Target, a sensor histidine kinase from Myroides (possibly a single domain of it): MIEDLLALQKNQWNTEFLLDYENTVDLEDLPALDKVNTYFIIREAIQNVNKYSQASICKVSFTKEKKNVVIKIKDNGVGFDEGSSRDGMGLHNMNERAIALHSELIIYSKKGMGTELMFKIKIK

Starting binder, a 77-residue minibinder: DEEEEEEEEIEKEMKKLKKAAKEGKPKAFKYSLFKIAKKEEEEEDDEEEEITEPDMLIFAFLFGGKDVYKLVKRIFQ

A model of the two together, with the target as the first chain:
Amino acid sequence: MIEDLLALQKNQWNTEFLLDYENTVDLEDLPALDKVNTYFIIREAIQNVNKYSQASICKVSFTKEKKNVVIKIKDNGVGFDEGSSRDGMGLHNMNERAIALHSELIIYSKKGMGTELMFKIKIK
Amino acid sequence: DEEEEEEEEIEKEMKKLKKAAKEGKPKAFKYSLFKIAKKEEEEEDDEEEEITEPDMLIFAFLFGGKDVYKLVKRIFQ
């Protein structure tokens, strides 16, 4: 199941990046625009980890749940409490893309416990 | 109809992206990635924004699948 747990931070990031995917995940039939929207959500989430989290590890995971692929971006950084300001985190843009995917962006974070961003994409 | 044309353009560029990965051409790969992703930020001097190794790996996985992802990972390691 775990195939590529290695991502090395070079000059730009102090955070280790890991990609994990179940072998049953198959995104070939996903429409191209859905792939674009998915990519930008993940990219923005990774940028937020790099900018705000002080995390040493960021893991992007793809798991299959029936006709959905669940995507999670989880870090071990500082986290934040509900109600804290999130200016500059690109949440508006990520929410717009999730709506285009007919999905919902779910963020779980607590100070000292890191942050997890999750959304689902429907596949055939 | 415009959504169909946009998807056809993306599909065409996806073929070029897969070819660039198989041929070990990282500049061509990044160019196809930019064309698919389109620059969406409005800041005119944000040309400094870089596509990083994690960006390329995620993009390869989403658009090229597991085989393309493994090829891109090898090229950029």
């Amino acid at each position: 199941m775990i195939e590529d747990l290695l991502a090395l931070q070079k000059n730009q990031w102090n955070t280790e990046f890991l990609l994990d995917y179940e072998n049953t995940v198959d995104l070939e039939d996903l429409p191209a625009l859905d792939k674009v929207n998915t990519y930008f959500i993940i990219r923005e989430a990774i940028q937020n980890v790099n900018k705000y989290s002080q995390a040493s590890i960021c893991k992007v995971s793809f798991t299959k749940e029936k006709k959905n692929v669940v995507i999670k971006i989880k870090d071990n950084g500082v986290g934040f409490d509900e109600g804290s300001s999130r200016d500059g985190m690109g949440l508006h843009n990520m929410n717009e893309r999730a709506i285009a995917l007919h999905s919902e962006l779910i963020i779980y974070s607590k100070k000292g416990m890191g942050t997890e961003l999750m959304f689902k994409i429907k596949i055939k | 109809d415009e959504e169909e044309e946009e998807e056809e353009e993306i599909e065409k560029e996806m073929k070029k992206l897969k070819k660039a990965a198989k041929e070990g051409k990282p500049k061509a790969f990044k160019y196809s990635l930019f064309k698919i992703a389109k620059k969406e930020e409005e800041e005119e001097d944000d040309e400094e924004e870089e596509i990083t190794e994690p960006d390329m790996l995620i993009f390869a996985f989403l658009f090229g699948g597991k085989d393309v992802y493994k090829l891109v990972k090898r090229i950029f390691q």

The site spans a helical face of the target, including K35, V36, Y39 and R43, and neighboring strands bearing L19, Y21 and F62. The binder meets it chiefly through its third helix, flanked by the first and fourth. All structures and binding effects here come from computation, not experiment.

## Trial 1: Y69R

If we keep only mutations that improve binding, does Y69R qualify? It doesn't; predicted binding goes down. In the binder's fourth helix, Y69 rests on target L19 and Y21. With arginine, the complex cannot be modelled confidently. A flexible, charged chain probably covers this nonpolar patch less well than a ring.

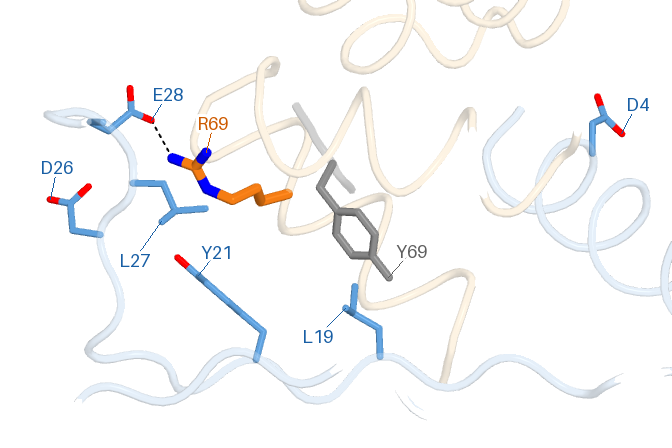
Y69R near target L19 and Y21, with the old side chain gray, the new one orange and target residues blue. In every panel, a dashed line is a polar contact in that particular model; a bond that most other predictions lack is treated as absent in the text.

## Trial 2: E7Y+Y69W

Does E7Y+Y69W make the association less stable? Yes, it is predicted to. The binder's E7, in the first helix, lies against target L33, and the variant has no reliable placement. Tryptophan keeps position 69 aromatic but may be too bulky, though either mutation could be responsible.

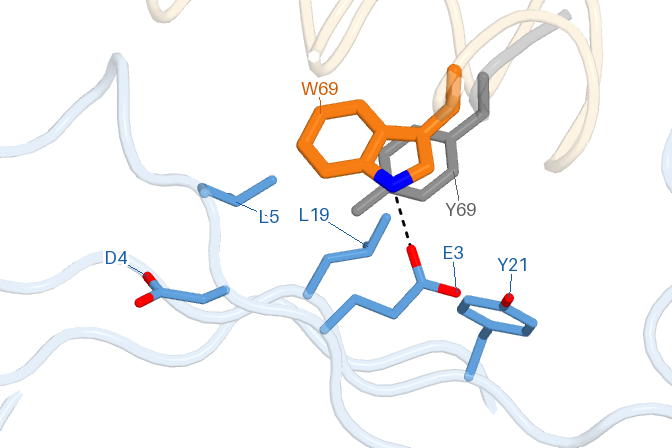
Y69W near target D4, L19 and Y21.

## Trial 3: K70L

Is K70L a gain, a loss or neutral? Neutral, by prediction. The fourth-helix lysine only grazes target Y21, and leucine finds no lasting partner. Contacts elsewhere come and go with little net effect, so the starting design remains the current lead.

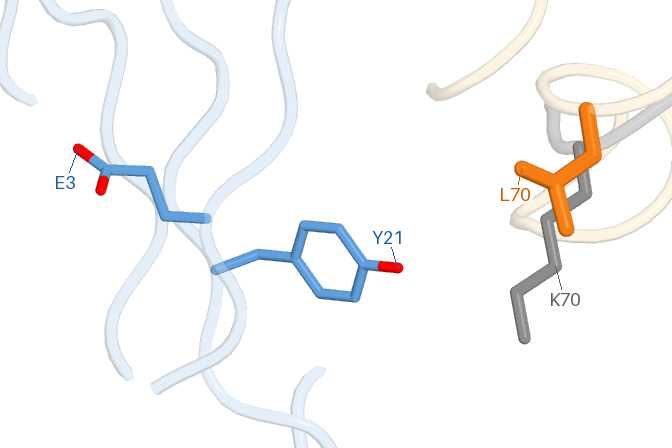
K70L near target E3 and Y21.

## Trial 4: P54Q+F61K

Should we expect P54Q+F61K to boost binding? No, expect a steep decline. In the third helix, P54 touches target F17, while F61 nestles among target Y21, L27 and F62. No dependable arrangement emerges for the variant. Burying a lysine there is plausibly costly, but the proline's loss may also count.

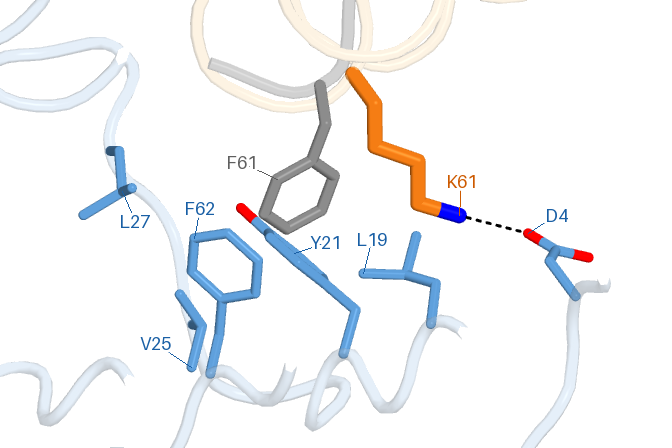
F61K among target Y21, L27 and F62.

## Trial 5: K73N

Is binding diminished by K73N? No, it is predicted to hold about level. Neither lysine nor asparagine at this fourth-helix position engages the target steadily, so there is apparently little to lose.

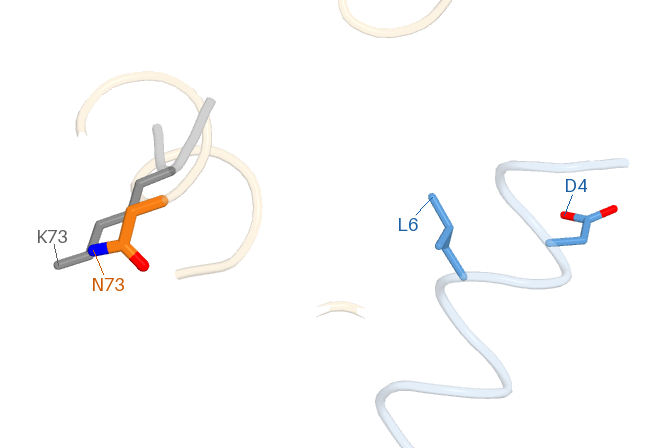
K73N near target D4 and L6.

## Trial 6: I58F

In short, what is the expected effect of I58F? Much weaker binding. From the third helix, I58 reaches target F17, L19, I42 and V60. Phenylalanine is also hydrophobic, yet leaves the binder's placement uncertain. The pocket probably fits a compact, branched side chain and lacks room for a ring.

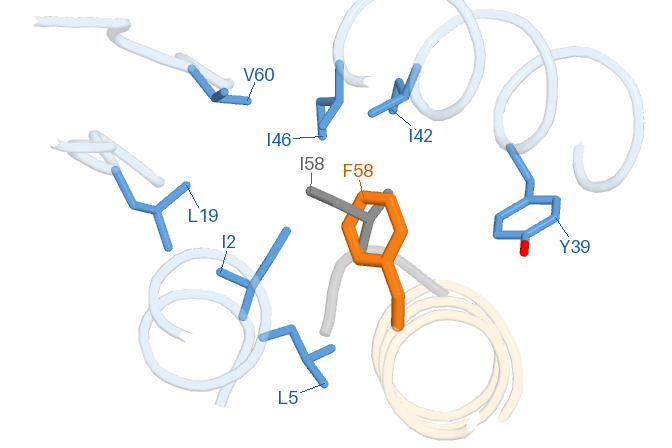
I58F among target L19, I42 and V60.

## Trial 7: Y69E+Q77W

Does Y69E+Q77W earn a place by improving binding? It doesn't; predicted binding falls sharply, and no trustworthy complex emerges. The binder's terminal Q77 has no regular partner, whereas Y69 covers target L19 and Y21. Putting a charge on that patch is the likelier cause, although it is not isolated here.

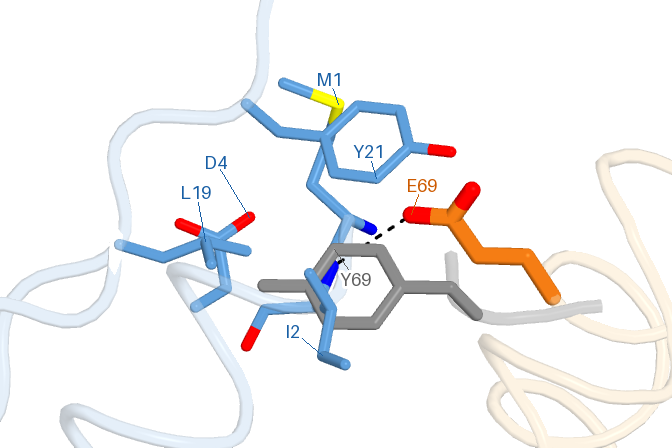
Y69E near target D4, L19 and Y21.

## Trial 8: K66W

Does K66W destabilize the association? No, computed stability is about the same. In the fourth helix, K66 leans on target Y21 and hydrogen-bonds to the backbone of N23 and V25. Tryptophan gives up those bonds but lies against target I2, D4 and Y21, seemingly an even trade. The lysine stays.

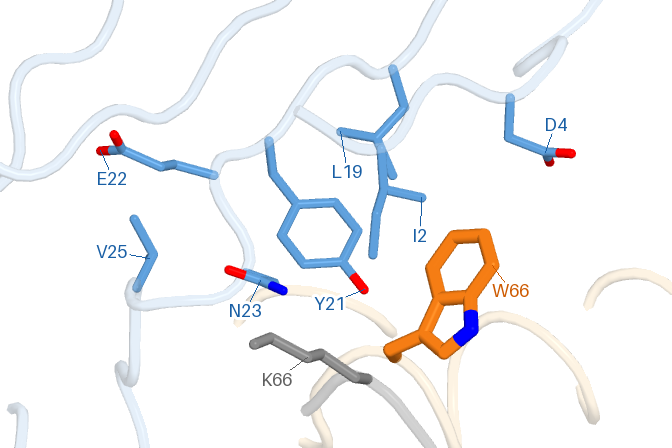
K66W near target I2, D4, Y21, N23 and V25.

## Trial 9: E6D

Gain, loss or neutral for E6D? Neutral in the prediction. This first-helix glutamate merely brushes target L33. The shorter aspartate keeps the charge and loses only that faint touch.

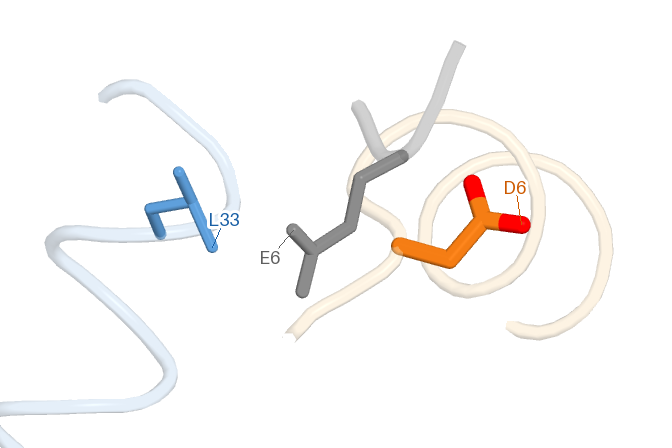
E6D near target L33.

## Trial 10: E44M+E47P

Is a boost likely from E44M+E47P? Yes, a boost is predicted. Neither glutamate, in the loop before the third helix, holds the target. M44 now settles on target F40, while P47 makes no steady contact. Binder E41 and E50 gain salt bridges to target R97 and R43, respectively, though a few contacts elsewhere lapse.

Methionine suits an aromatic surface and proline may stiffen the loop, but their shares cannot be separated. Both mutations enter the current lead.

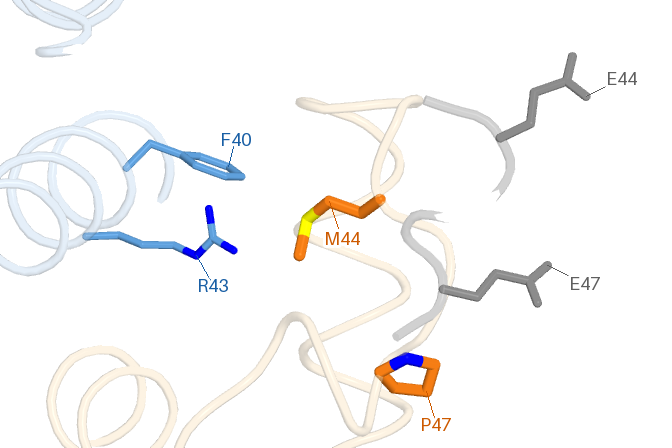
E44M+E47P near target F40 and R43, with the old binder laid onto the new pose.

## Trial 11: F61I+F63Y

Is binding diminished by F61I+F63Y? Yes, according to the prediction. Binder F61 now spans target L19, Y21 and F62, whereas isoleucine reaches only Y21. Also in the third helix, F63 lies on target K35 and V36; tyrosine instead makes a backbone hydrogen bond to K35. Lost nonpolar packing at either position could explain the decline.

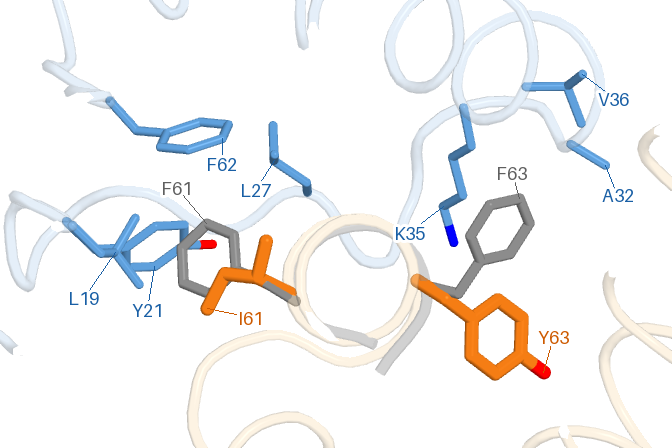
F61I+F63Y near target L19, Y21, K35, V36 and F62.

## Trial 12: E7I+Y69Q

Briefly, what should E7I+Y69Q do to binding? It is expected to weaken it greatly. In the current lead, E7 touches target A32 and L33 and hydrogen-bonds to A32's backbone. Y69 sits on target D4 and L19, hydrogen-bonding to D4. The variant cannot be placed with confidence, and losing either set of contacts might be why.

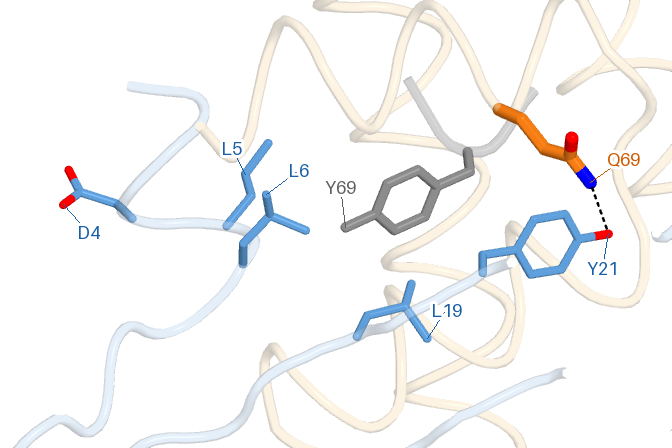
Y69Q near target D4, L19 and Y21.

## Trial 13: E7M+L62Y

If only improvements make the cut, does E7M+L62Y? It doesn't; predicted binding drops steeply, with no reliable complex. The third helix's L62 fits among target T38, Y39 and F62, where a larger ring with a hydroxyl may be hard to bury. Methionine also cannot reproduce E7's side-chain hydrogen bonding, so the blame is uncertain.

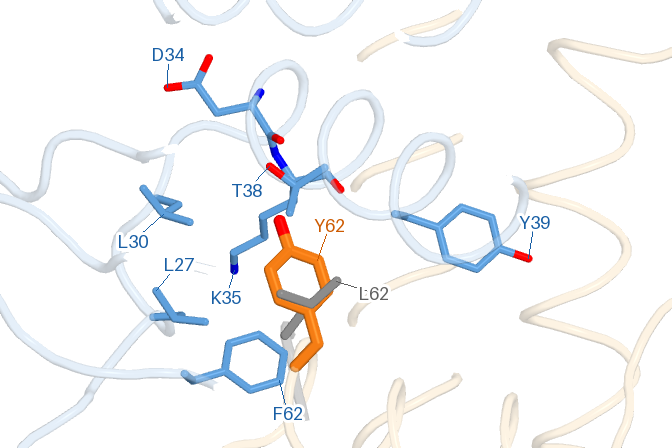
L62Y among target T38, Y39 and F62.

## Trial 14: F76L

Does F76L make the association less stable? No, it is predicted to become more stable. Neither side chain, late in the fourth helix, steadily touches the target. Binder F59 gains a contact with target V36, but the contacts don't explain how that follows. F76L joins the current lead.

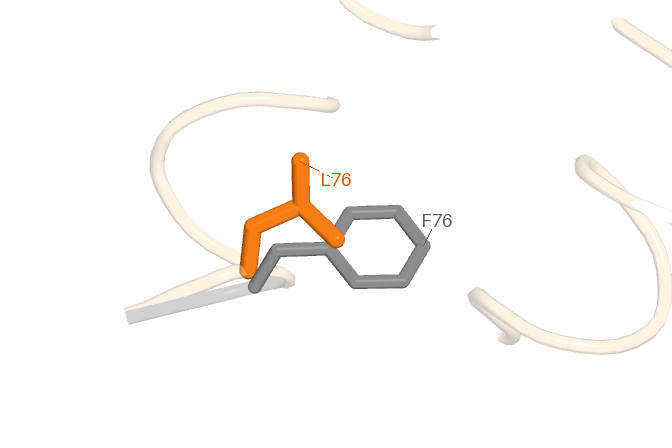
F76L, with no target residue close enough to be drawn.

## Trial 15: D55T

How would you label D55T: gain, loss or neutral? A large predicted loss. In the third helix, D55 rests on target Y39 and R43 and forms a salt bridge with R43. Threonine keeps that packing and adds target I46, but has no charge. Binder E50 lets go of R43 too. Charge pairing appears to matter more here than extra packing.

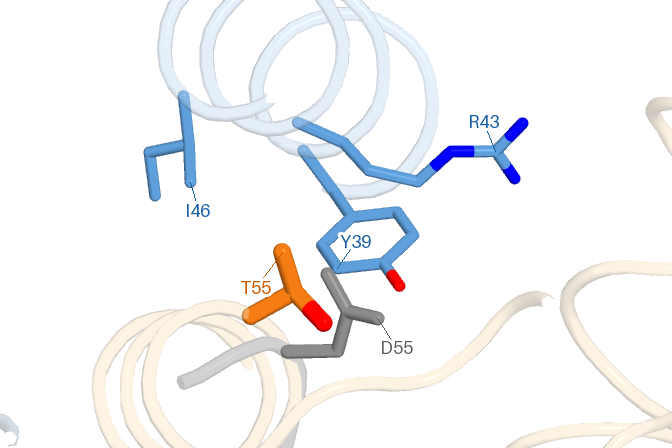
D55T near target Y39, R43 and I46.

## Trial 16: E53P

Should we expect E53P to boost binding? No, expect little change. Proline is often tolerated at the start of a helix, as here in the third, and neither residue grips the target. Small contact shifts elsewhere seem to cancel, and the mutation is not kept.

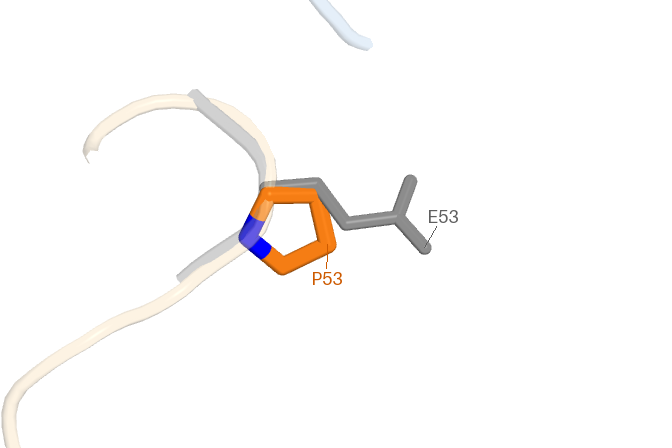
E53P, with no target residue close enough to be drawn.

## Trial 17: E49M+E53P

Is binding diminished by E49M+E53P? Yes, a decrease is predicted. Loop position 49 has no steady partner in the current lead or the variant, and P53 only skims target A7. Since E53P alone is neutral, suspicion falls on E49M or the combination. The contacts offer no clear reason.

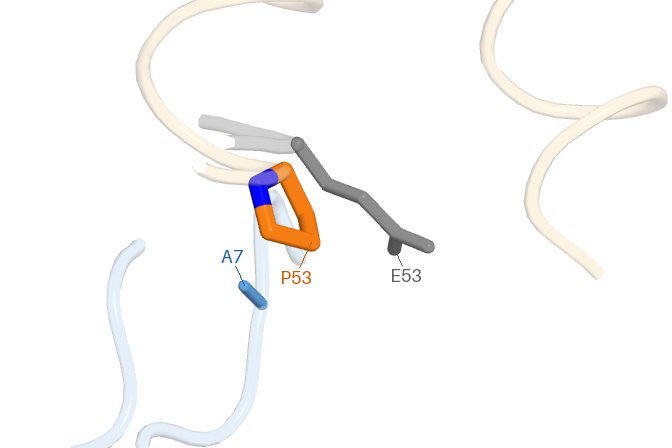
E53P near target A7.

## Trial 18: E3F+F63L

What is the expected effect of E3F+F63L? Enhanced binding. Position 3, in the first helix, makes no steady contact before or after. Leucine keeps the backbone hydrogen bond that F63 now makes to target K35, and binder D55 gains a hydrogen bond to target Y39. The third helix may seat better, but neither mutation can claim the credit alone. Both are kept.

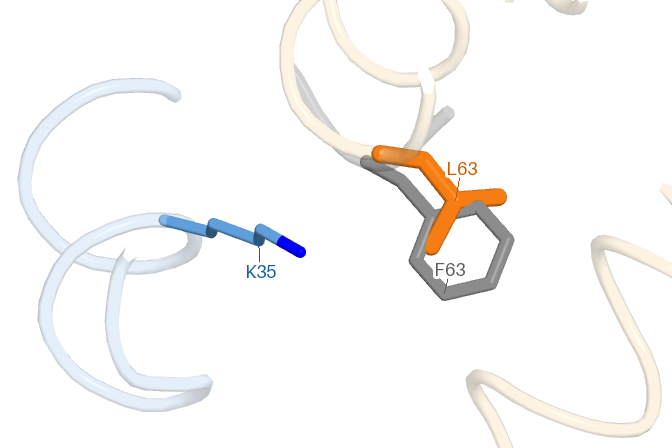
F63L beside target K35.

## What the target wants

The best design carries E3F+E44M+E47P+F63L+F76L and is predicted to bind far better than the start, with a confidently modelled interface.

Its sequence: DEFEEEEEEIEKEMKKLKKAAKEGKPKAFKYSLFKIAKKEEEEMDDPEEEITEPDMLIFAFLLGGKDVYKLVKRILQ

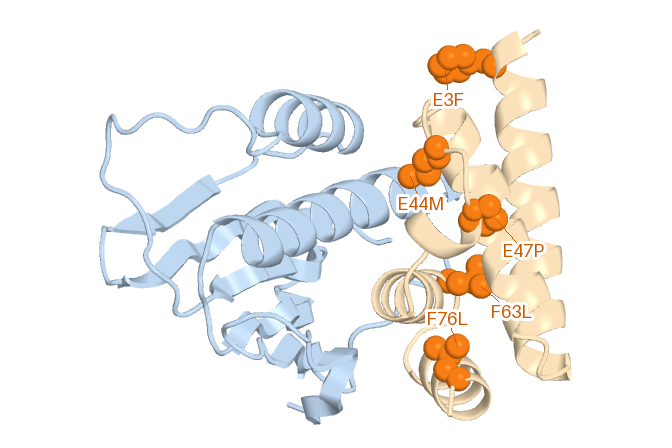
The whole final complex, with the target pale blue, the binder pale orange and side chains that differ from the start as orange spheres.

The predictions favor a closely fitted hydrophobic third helix: branched I58 against target L6 and I42, aromatic F59 on V36 and Y39, aromatic F61 among L19, Y21, L27 and F62, and aliphatic L62 beside T38 and Y39. In the fourth helix they favor tyrosine at 69, combining packing on target L19 with a hydrogen bond to D4.

Around this core they favor acids facing the target's arginines: above all binder D55, joined by E50, at R43, with binder E40 and E41 at R97. Nonpolar M44 covers target F40. Binder positions 6, 53, 66, 70 and 73 tolerate the single swaps tried, without benefit.

The predictions argue against a ring at binder position 58, losing the charge at 55, or replacing Y69. With less certainty, since these mutations come in pairs, they also discourage replacing E7, putting a charged or smaller residue at 61, or enlarging L62.